# An antibody Fv against the loops of methionine sulfoxide reductase

This site on peptide-methionine (R)-S-oxide reductase, from Eumetazoa, posed a problem of mixed chemistry. It consisted mostly of loops, where aromatic rings lay among charged side chains and exposed peptide groups. A binder had to cover the greasy patches without leaving their polar neighbours stripped of water and unpaired.

Target sequence: MSSQQSDPGVVDKSQLEEAKKKLTPEQYHVTQEKGTERPFSGVYNKHSEPGTYRCVVCNDLLFESDSKFDSGCGWPAFSDVIDKSKVKLTTDSSHGMIRTEVTCNNCGAHLGHVFDDGPRPTGQRYCINSCSLNFEAKR

Starting Fv: VH: QVQLVQSGAEVKKPGASVKVSCKAFGYTLTDSGMHWVRQAPGQGLEWVGWILPNKGLTKYAQKFQGRVTMTRDTSISTAYMELSRLRSDDTAVYYCARGPYDDDDEIEGVWGQGTMVTVSS VL: DIQMTQSPSSVSASVGDRVTIACRASQDVDLLLNWYQQRPGKAPQLLIYAADSLASGVPSRFSGSGSGTDFTLTINSLQPEDFATYYCQQTLTFPFTFGGGTKLEIK

Structure prediction before any mutation:
């Protein structure tokens, strides 16, 4: 997958503010206020159709269905991001556990967390809030 | 109705292996992960491991690494746990379980009836 | 591994009482905390998932609360059939560890 294609991942400041106004309260809470959707409530939790997942705020491409797996955690899980440059990882060691926050690198939206207990070859498990994503089906 | 039915009780000598089966009824085995949990007599629950049947992905608790193997045969809707090099402290009831699963907007968990494995000389 | 500590290890109570059972995780597990009931001689049964959500068929006298590291199971108006051992379990990261259990005895 090539990075920095013509996808609408670069959006000027006024376009981002307009996109944020269109968010539902839950989408806003998760993406802008670092909230977490309730486990098992998200539309993509058990979603398995082939396609891609984009940031709900800026529409930048983040994950592919090929990396999605059911971890049983109650949130969509991915073994890898489509390109490492698409997300920013911020380490948090609160409460004695190292939790690594995943944010959209294009717009800063909070997406979820990544753990190092995932499947080979990456060993990674990205647990991502459904409401931070939009799915685009692929044939 | 969803049900997990396990194989019968086993008596083994130290050093042997045991393979416990868990057959799923009322749902498609590949729809969710399967946990294995054990309980020694008079003791609490101990997580042994987990298998994701559609991909064969497994995760094991550290103390069982190298001694436990979890497999499945999706054609007969059956998961398996094999524990090798048995010791007397492996004596326990072994359960298979499906964790919380959204079936028609009702979340339920399902446990097998348990399989007693006794390890004695 | 995330250690799950339950307290008390046992409790005696009368029918009609309100009982609370605590579960503490050694690390932040967000809302990924299940509660199970195990009656003597039986397999465990799911009571609560996602910290506070009742599993299908569970009576409303059961409730869960908490997030992060501190969780509580509450039984309002205790019934004779609630005599059992209760376990918490975190499901955020492998291994999915259980608490040591709380045995509830009905006076």
């Amino acid at each position: 997958m090539s990075s920095q294609q013509s996808d609408p991942g670069v959006v000027d400041k006024s376009q981002l503010e307009e996109a944020k106004k269109k968010l539902t309260p839950e989408q806003y809470h998760v993406t802008q206020e670092k909230g977490t959707e309730r486990p098992f409530s998200g539309v993509y939790n058990k979603h398995s159709e082939p396609g891609t997942y984009r940031c709900v705020v800026c529409n930048d491409l983040l994950f592919e269905s090929d990396s999605k797996f059911d971890s049983g955690c109650g949130w969509p899980a991915f073994s890898d991001v489509i390109d490492k440059s698409k997300v920013k990882l911020t380490t948090d060691s609160s409460h004695g556990m190292i939790r690594t926050e995943v944010t959209c690198n294009n717009c800063g939206a909070h997406l979820g967390h990544v753990f190092d207990d995932g499947p080979r070859p990456t060993g990674q498990r990205y647990c991502i809030n459904s409401c931070s994503l939009n799915f685009e089906a692929k044939r | 109705q969803v049900q997990l039915v396990q194989s019968g009780a086993e008596v083994k000598k130290p050093g042997a292996s045991v393979k416990v089966s868990c057959k799923a009824f009322g749902y498609t085995l590949t729809d969710s992960g399967m946990h294995w949990v054990r309980q020694a007599p008079g003791q609490g629950l101990e997580w042994v491991g987990w298998i994701l049947p559609n991909k064969g992905l497994t995760k094991y608790a550290q103390k069982f690494q190298g001694r436990v193997t979890m497999t499945r045969d999706t054609s007969i809707s059956t998961a398996y746990m094999e524990l090798s090099r048995l010791r007397s402290d492996d004596t326990a009831v072994y359960y298979c379980a499906r964790g919380p699963y959204d079936d028609d907007d009702e979340i339920e968990g399902v446990w097998g009836q348990g399989t007693m494995v006794t390890v004695s000389s | 591994d995330i250690q799950m500590t339950q307290s008390p290890s046992s409790v005696s109570a009368s029918v009609g009482d309100r009982v609370t059972i605590a579960c503490r995780a050694s690390q932040d597990v967000d809302l990924l905390l299940n509660w199970y009931q195990q009656r003597p001689g039986k397999a465990p049964q799911l009571l609560i998932y996602a910290a506070d959500s009742l599993a299908s068929g569970v009576p409303s006298r059961f409730s869960g609360s908490g997030s992060g590291t501190d969780f509580t199971l509450t039984i309002n108006s205790l019934q004779p059939e609630d005599f059992a051992t209760y376990y918490c379990q975190q499901t955020l990261t492998f291994p999915f560890t259980f608490g040591g259990g709380t045995k509830l005895e009905i006076k």

Structures and outcomes were computed, not measured, with binding changes reflecting how a structure prediction model scored each interface. Antibody residues carry H: or L: for the heavy or light chain and are numbered sequentially along each, while target residues have no prefix. Each mutant was compared with the parent sequence, the best design up to that point.

## Glutamate in place of L:Ser53

Glutamate in place of L:Ser53, in CDR-L2, left predicted binding about the same. The serine had only grazed Arg38, whereas glutamate formed a salt bridge with it. L:Asp52 already paired with that arginine, perhaps leaving little to gain. The serine stayed.

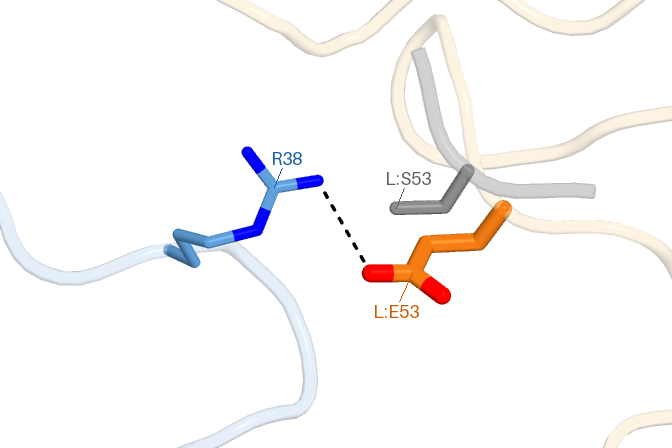
Glutamate in place of L:Ser53 beside Arg38, with the old side chain gray, the new one orange and target residues blue. Here and below, any dashes link polar atoms that lie close in one sampled model; the discussion ignores those that don't recur across predictions.

## Aspartate in place of H:Leu52

With aspartate in place of H:Leu52, in CDR-H2, the mutant was far superior by the score. Leucine had rested against Phe69. Aspartate kept that contact and added a hydrogen bond to the Asp70 backbone, while H:Ser32 and H:Trp50 also gained hydrogen bonds to Asp70. A small polar group probably suited this loop because it could engage peptide groups that leucine could only cover. The swap was carried forward.

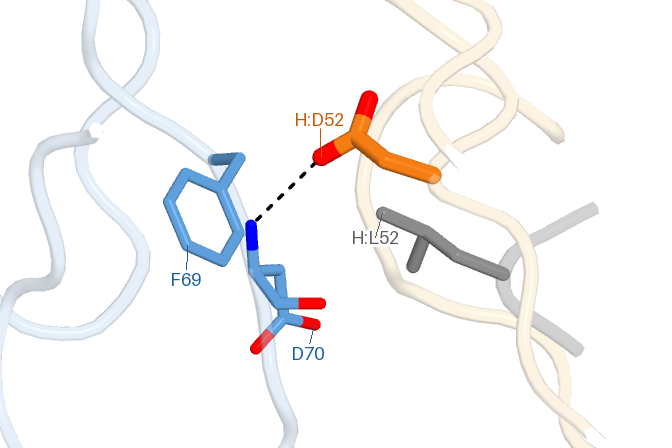
Aspartate in place of H:Leu52, with Phe69 and Asp70.

## Asparagine in place of H:Ser32 and alanine in place of L:Leu32

Asparagine in place of H:Ser32 (CDR-H1), together with alanine in place of L:Leu32 (CDR-L1), was predicted to improve binding. Yet both positions lost contacts: asparagine gave up serine's hydrogen bond to Asp70, and alanine kept Trp75 but no longer reached Pro39 or Cys73. Elsewhere, H:His35 bonded to the Ser71 backbone, H:Lys59 met Asp117 and L:Leu31 met Arg38. The interface may have settled more comfortably, though neither swap could be credited alone. Both entered the parent sequence.

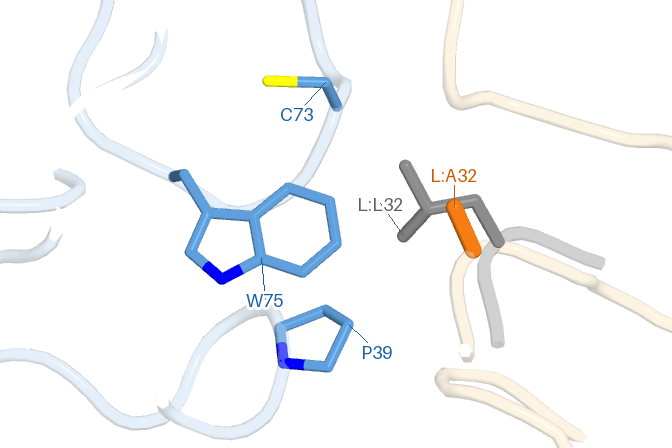
Alanine in place of L:Leu32, with Pro39, Cys73 and Trp75.

## Leucine in place of H:Pro100

Leucine in place of H:Pro100, in CDR-H3, was level with the parent sequence by the score. Either side chain lay against Phe40, suggesting that both supplied adequate nonpolar surface. H:Ile107 gained contact with the same ring, while H:His35 lost its bond to Ser71. Proline was retained.

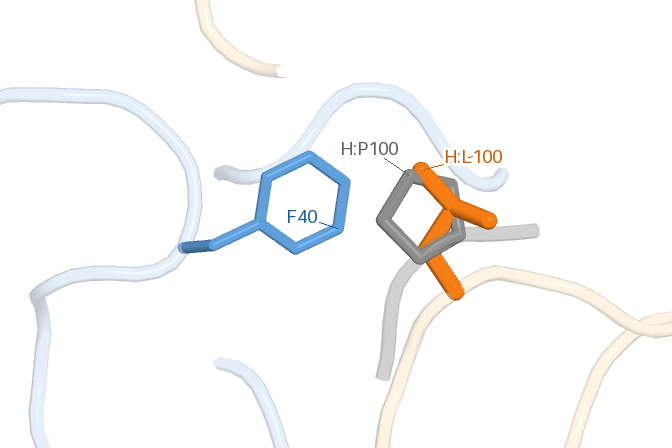
Leucine in place of H:Pro100, beside Phe40.

## Asparagine in place of H:Gly33

Asparagine in place of H:Gly33, in CDR-H1, was superior by the score. Glycine had offered Asp70 only a backbone hydrogen bond. Asparagine preserved it and added a side chain that both nestled against Asp70 and bonded to it, a plausible source of the gain. H:Trp50 took over from H:His35 in bonding to the Ser71 backbone, and H:Lys55 reached the Asp66 backbone, although some packing against Phe69 and Ser71 was lost. This mutant became the parent sequence.

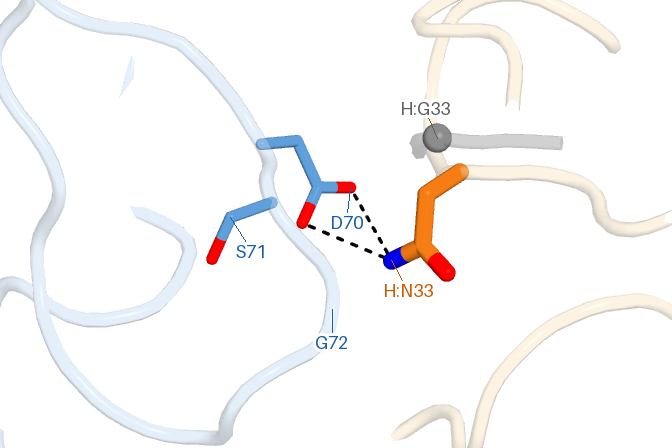
Asparagine in place of H:Gly33, with Asp70, Ser71 and Gly72.

## Isoleucine in place of L:Thr93

Putting isoleucine in place of L:Thr93, in CDR-L3, made no appreciable difference to predicted binding. It touched Phe115 as threonine had and extended to Asp117, though a hydrocarbon presumably had little to offer an acid. The swap was not kept.

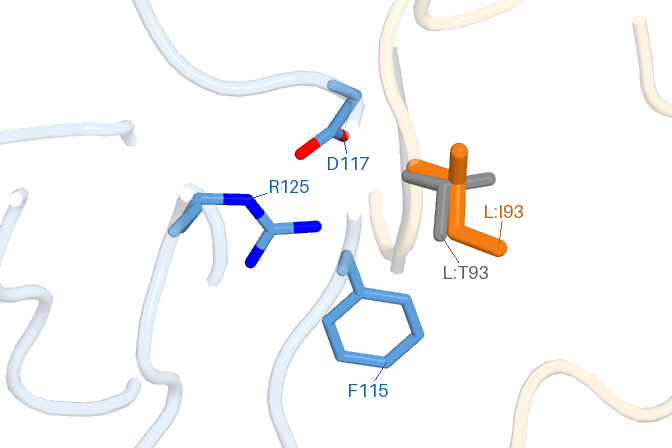
Isoleucine in place of L:Thr93, with Phe115, Asp117 and Arg125.

## Aspartate in place of L:Ser53

Aspartate in place of L:Ser53 was neutral by the score. In this parent sequence the serine was hydrogen-bonded to Arg38, so aspartate's salt bridge exchanged one polar interaction for another. As with glutamate, complementary charge brought no evident advantage, and serine remained.

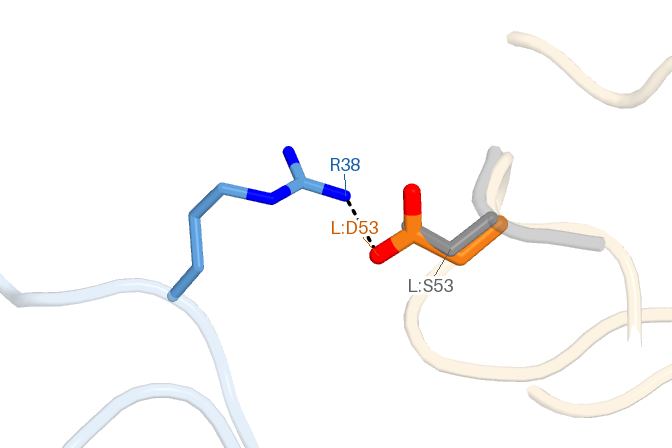
Aspartate in place of L:Ser53, beside Arg38.

## Arginine in place of L:Ser53

Arginine in place of L:Ser53 was predicted neither to improve nor to impair binding. It lay against Arg38, replacing the hydrogen bond with a close approach of like charges. Tolerance of either charge suggested a position where water could screen the interaction. The parent sequence stood.

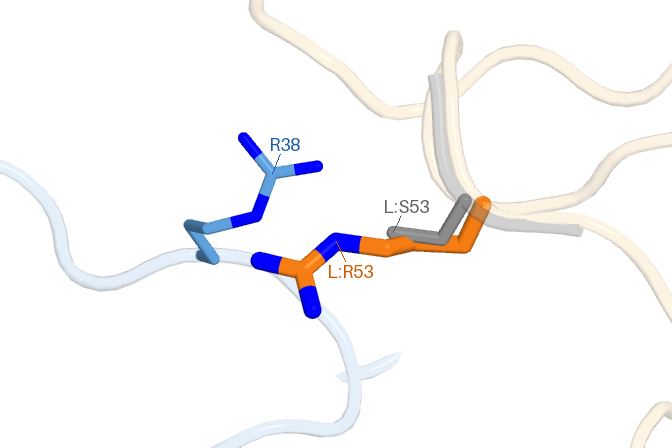
Arginine in place of L:Ser53, beside Arg38.

## Methionine in place of L:Phe94 and isoleucine in place of L:Phe96

Methionine in place of L:Phe94 and isoleucine in place of L:Phe96, both in CDR-L3, were together predicted to impair binding severely. L:Phe94 had lain against Ser71 and Asp117, its backbone bonded to the latter, while L:Phe96 had covered Gly72 and Cys73. The mutant could not be placed reliably on the target, so its contacts were unknown. Flat rings may have fitted this loop better than aliphatic chains, but the swaps' effects could not be separated. Both phenylalanines stayed.

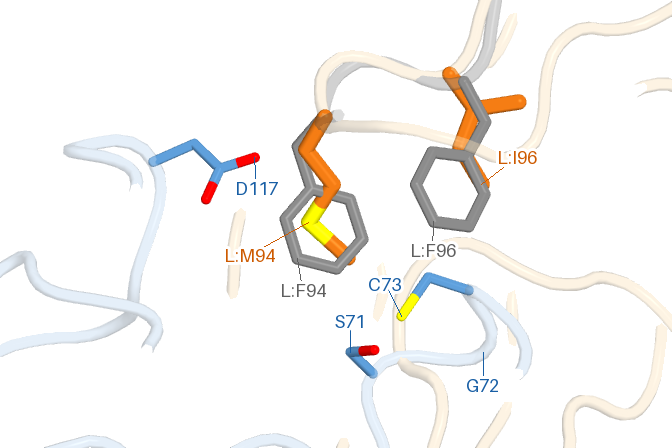
Methionine in place of L:Phe94 and isoleucine in place of L:Phe96, overlaid on the parent's pose with Ser71, Gly72, Cys73 and Asp117.

## Asparagine in place of L:Asp30

With asparagine in place of L:Asp30, in CDR-L1, predicted binding held steady. Aspartate had made only glancing contact with Thr36, Trp75 and Arg99, and the amide leaned on Trp75. The charge apparently mattered little in this setting, and the swap was set aside.

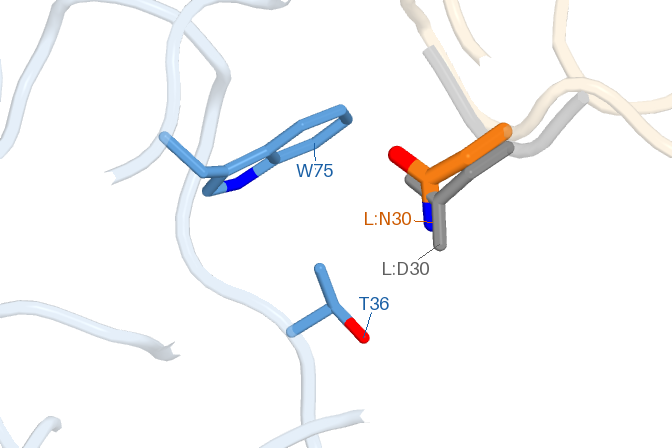
Asparagine in place of L:Asp30, with Thr36 and Trp75.

## Isoleucine in place of L:Thr91

Isoleucine in place of L:Thr91, in CDR-L3, scored much like the parent sequence. Threonine had just brushed Gly72 and Cys73, whereas isoleucine made fuller contact with Cys73 and reached Phe40. Lost contacts from H:Lys59 to Asp117 and from H:Asp102 to Lys46 may have offset this. Threonine was kept.

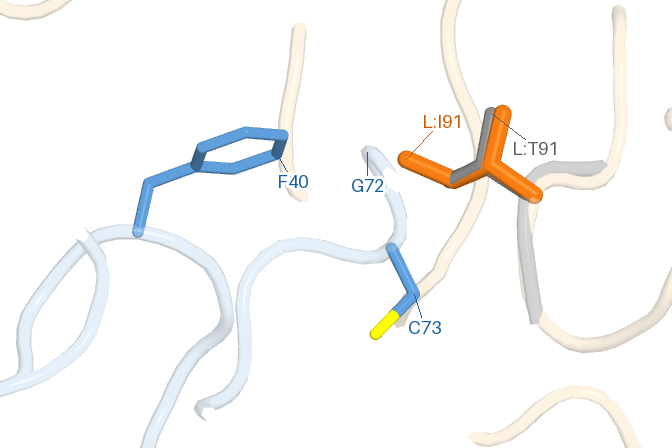
Isoleucine in place of L:Thr91, with Phe40, Gly72 and Cys73.

## Glutamates in place of L:Asp28 and L:Leu92

The mutant with glutamates in place of L:Asp28 (CDR-L1) and L:Leu92 (CDR-L3) was far inferior by the score. L:Asp28 had held His95 and Arg99 through backbone hydrogen bonds and formed a salt bridge with Arg99. The longer glutamate contacted only Met97, and L:Asp30 took up the salt bridge. L:Glu92 kept the backbone bond to Arg125 but lost leucine's packing against Trp75 and Phe115. Poor reach at one position, charge beside aromatic rings at the other, or both could have been responsible. Neither swap was retained.

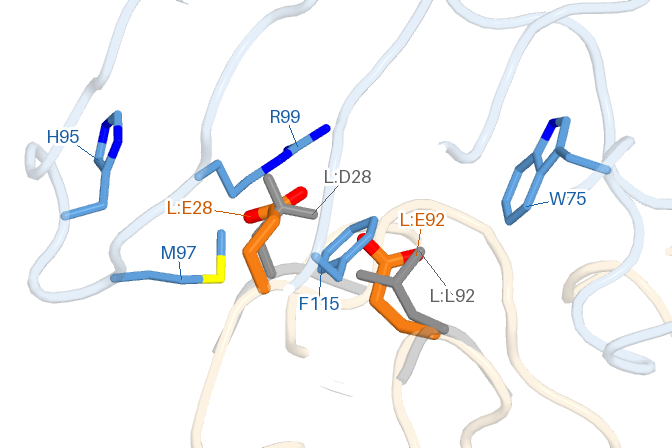
Glutamates in place of L:Leu92 and L:Asp28, with Trp75, His95, Met97, Arg99 and Phe115.

## Tyrosine in place of L:Phe94

Tyrosine in place of L:Phe94 was predicted to impair binding. It bonded to the Ser71 backbone and touched Asp117 and Arg125, but lacked phenylalanine's backbone bond to Asp117. Meanwhile H:Trp50 lost its hold on Asp70, and H:Asn33 shifted a bond from that residue's side chain to its backbone. Accommodating the hydroxyl seemed to disturb the neighbouring network, and phenylalanine remained.

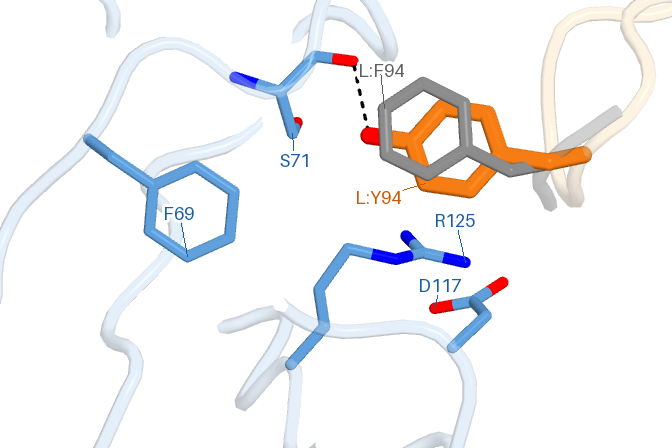
Tyrosine in place of L:Phe94, with Phe69, Ser71, Asp117 and Arg125.

## Serine in place of L:Thr91

Serine in place of L:Thr91 left the score essentially unchanged. Like threonine, it only skimmed Gly72 and Cys73. Taken with the isoleucine mutant, this suggested that modest changes of size or polarity mattered little here. The swap was dropped.

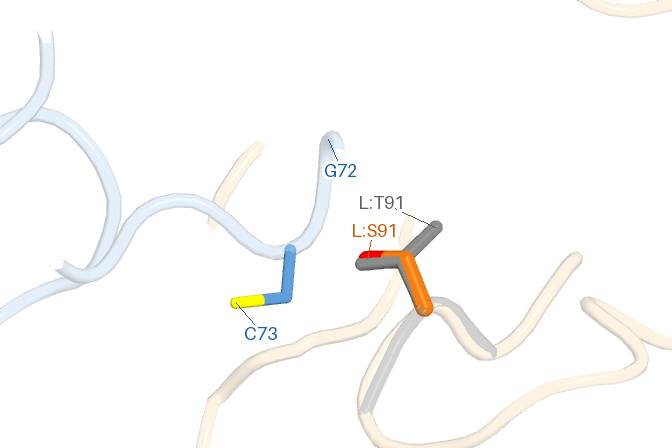
Serine in place of L:Thr91, with Gly72 and Cys73.

## Asparagine in place of H:Trp50 and glutamate in place of H:Tyr101

Combining asparagine in place of H:Trp50 (CDR-H2) with glutamate in place of H:Tyr101 (CDR-H3) gave a mutant inferior by the score. Tryptophan had spanned Phe69, Asp70 and Ser71 and bonded to the loop's backbone, whereas asparagine kept only the bond to Ser71. Glutamate settled against Lys46, which tyrosine had scarcely reached. Losing the broad indole was a plausible cause, although neither swap was tested alone. Both were discarded.

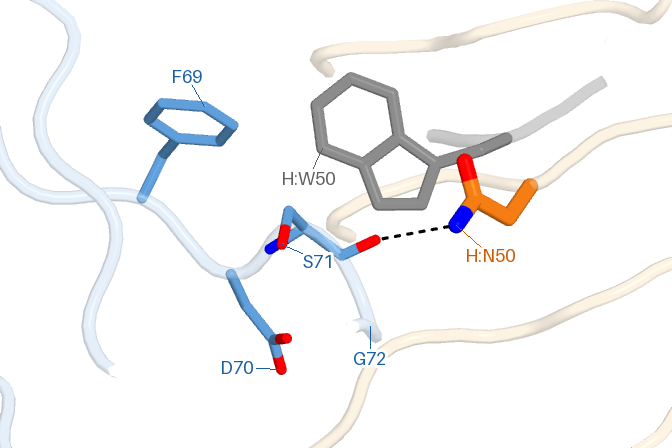
Asparagine in place of H:Trp50, with Phe69, Asp70, Ser71 and Gly72.

## The resulting Fv and the target's preferences

The best design carried aspartate in place of H:Leu52, asparagines in place of H:Ser32 and H:Gly33, and alanine in place of L:Leu32. It was far superior to the start by the score, and its interface was predicted with confidence.

Final Fv: VH: QVQLVQSGAEVKKPGASVKVSCKAFGYTLTDNNMHWVRQAPGQGLEWVGWIDPNKGLTKYAQKFQGRVTMTRDTSISTAYMELSRLRSDDTAVYYCARGPYDDDDEIEGVWGQGTMVTVSS VL: DIQMTQSPSSVSASVGDRVTIACRASQDVDLALNWYQQRPGKAPQLLIYAADSLASGVPSRFSGSGSGTDFTLTINSLQPEDFATYYCQQTLTFPFTFGGGTKLEIK

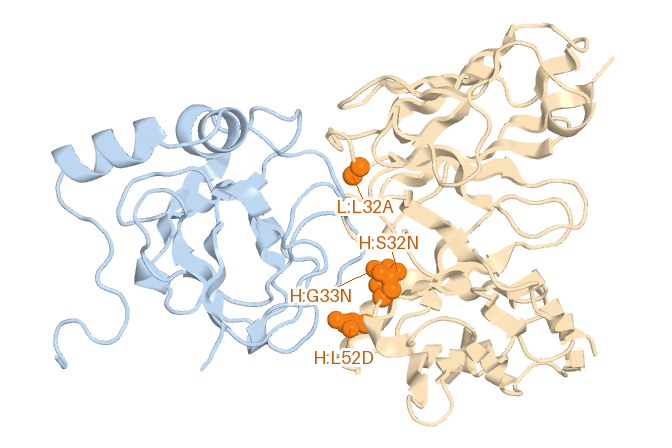
The whole final complex, with the target pale blue, the binder pale orange and side chains that differ from the start as orange spheres.

Above all, the predictions favored small hydrogen-bonding side chains facing Asp70, supplied by H:Asp52 and H:Asn33. Around them they favored aromatic cover for the loop from Phe69 to Cys73, from H:Trp50, L:Phe94 and L:Phe96. The preferred design also had a short acid, L:Asp28, at His95 and Arg99, and a nonpolar L:Leu92 against Trp75 and Phe115. Among these aromatic and flanking positions only L:Phe94 was varied alone, and H:Asn32 and L:Ala32 were likewise supported only as a pair.

The predictions were indifferent to the swaps tried at L:Asp30, L:Ser53, L:Thr91, L:Thr93 and H:Pro100, even where these added a salt bridge or more packing. They argued against a hydroxyl on L:Phe94, against combinations that removed the aromatic cover, and against lengthening L:Asp28 while placing a charge at L:Leu92.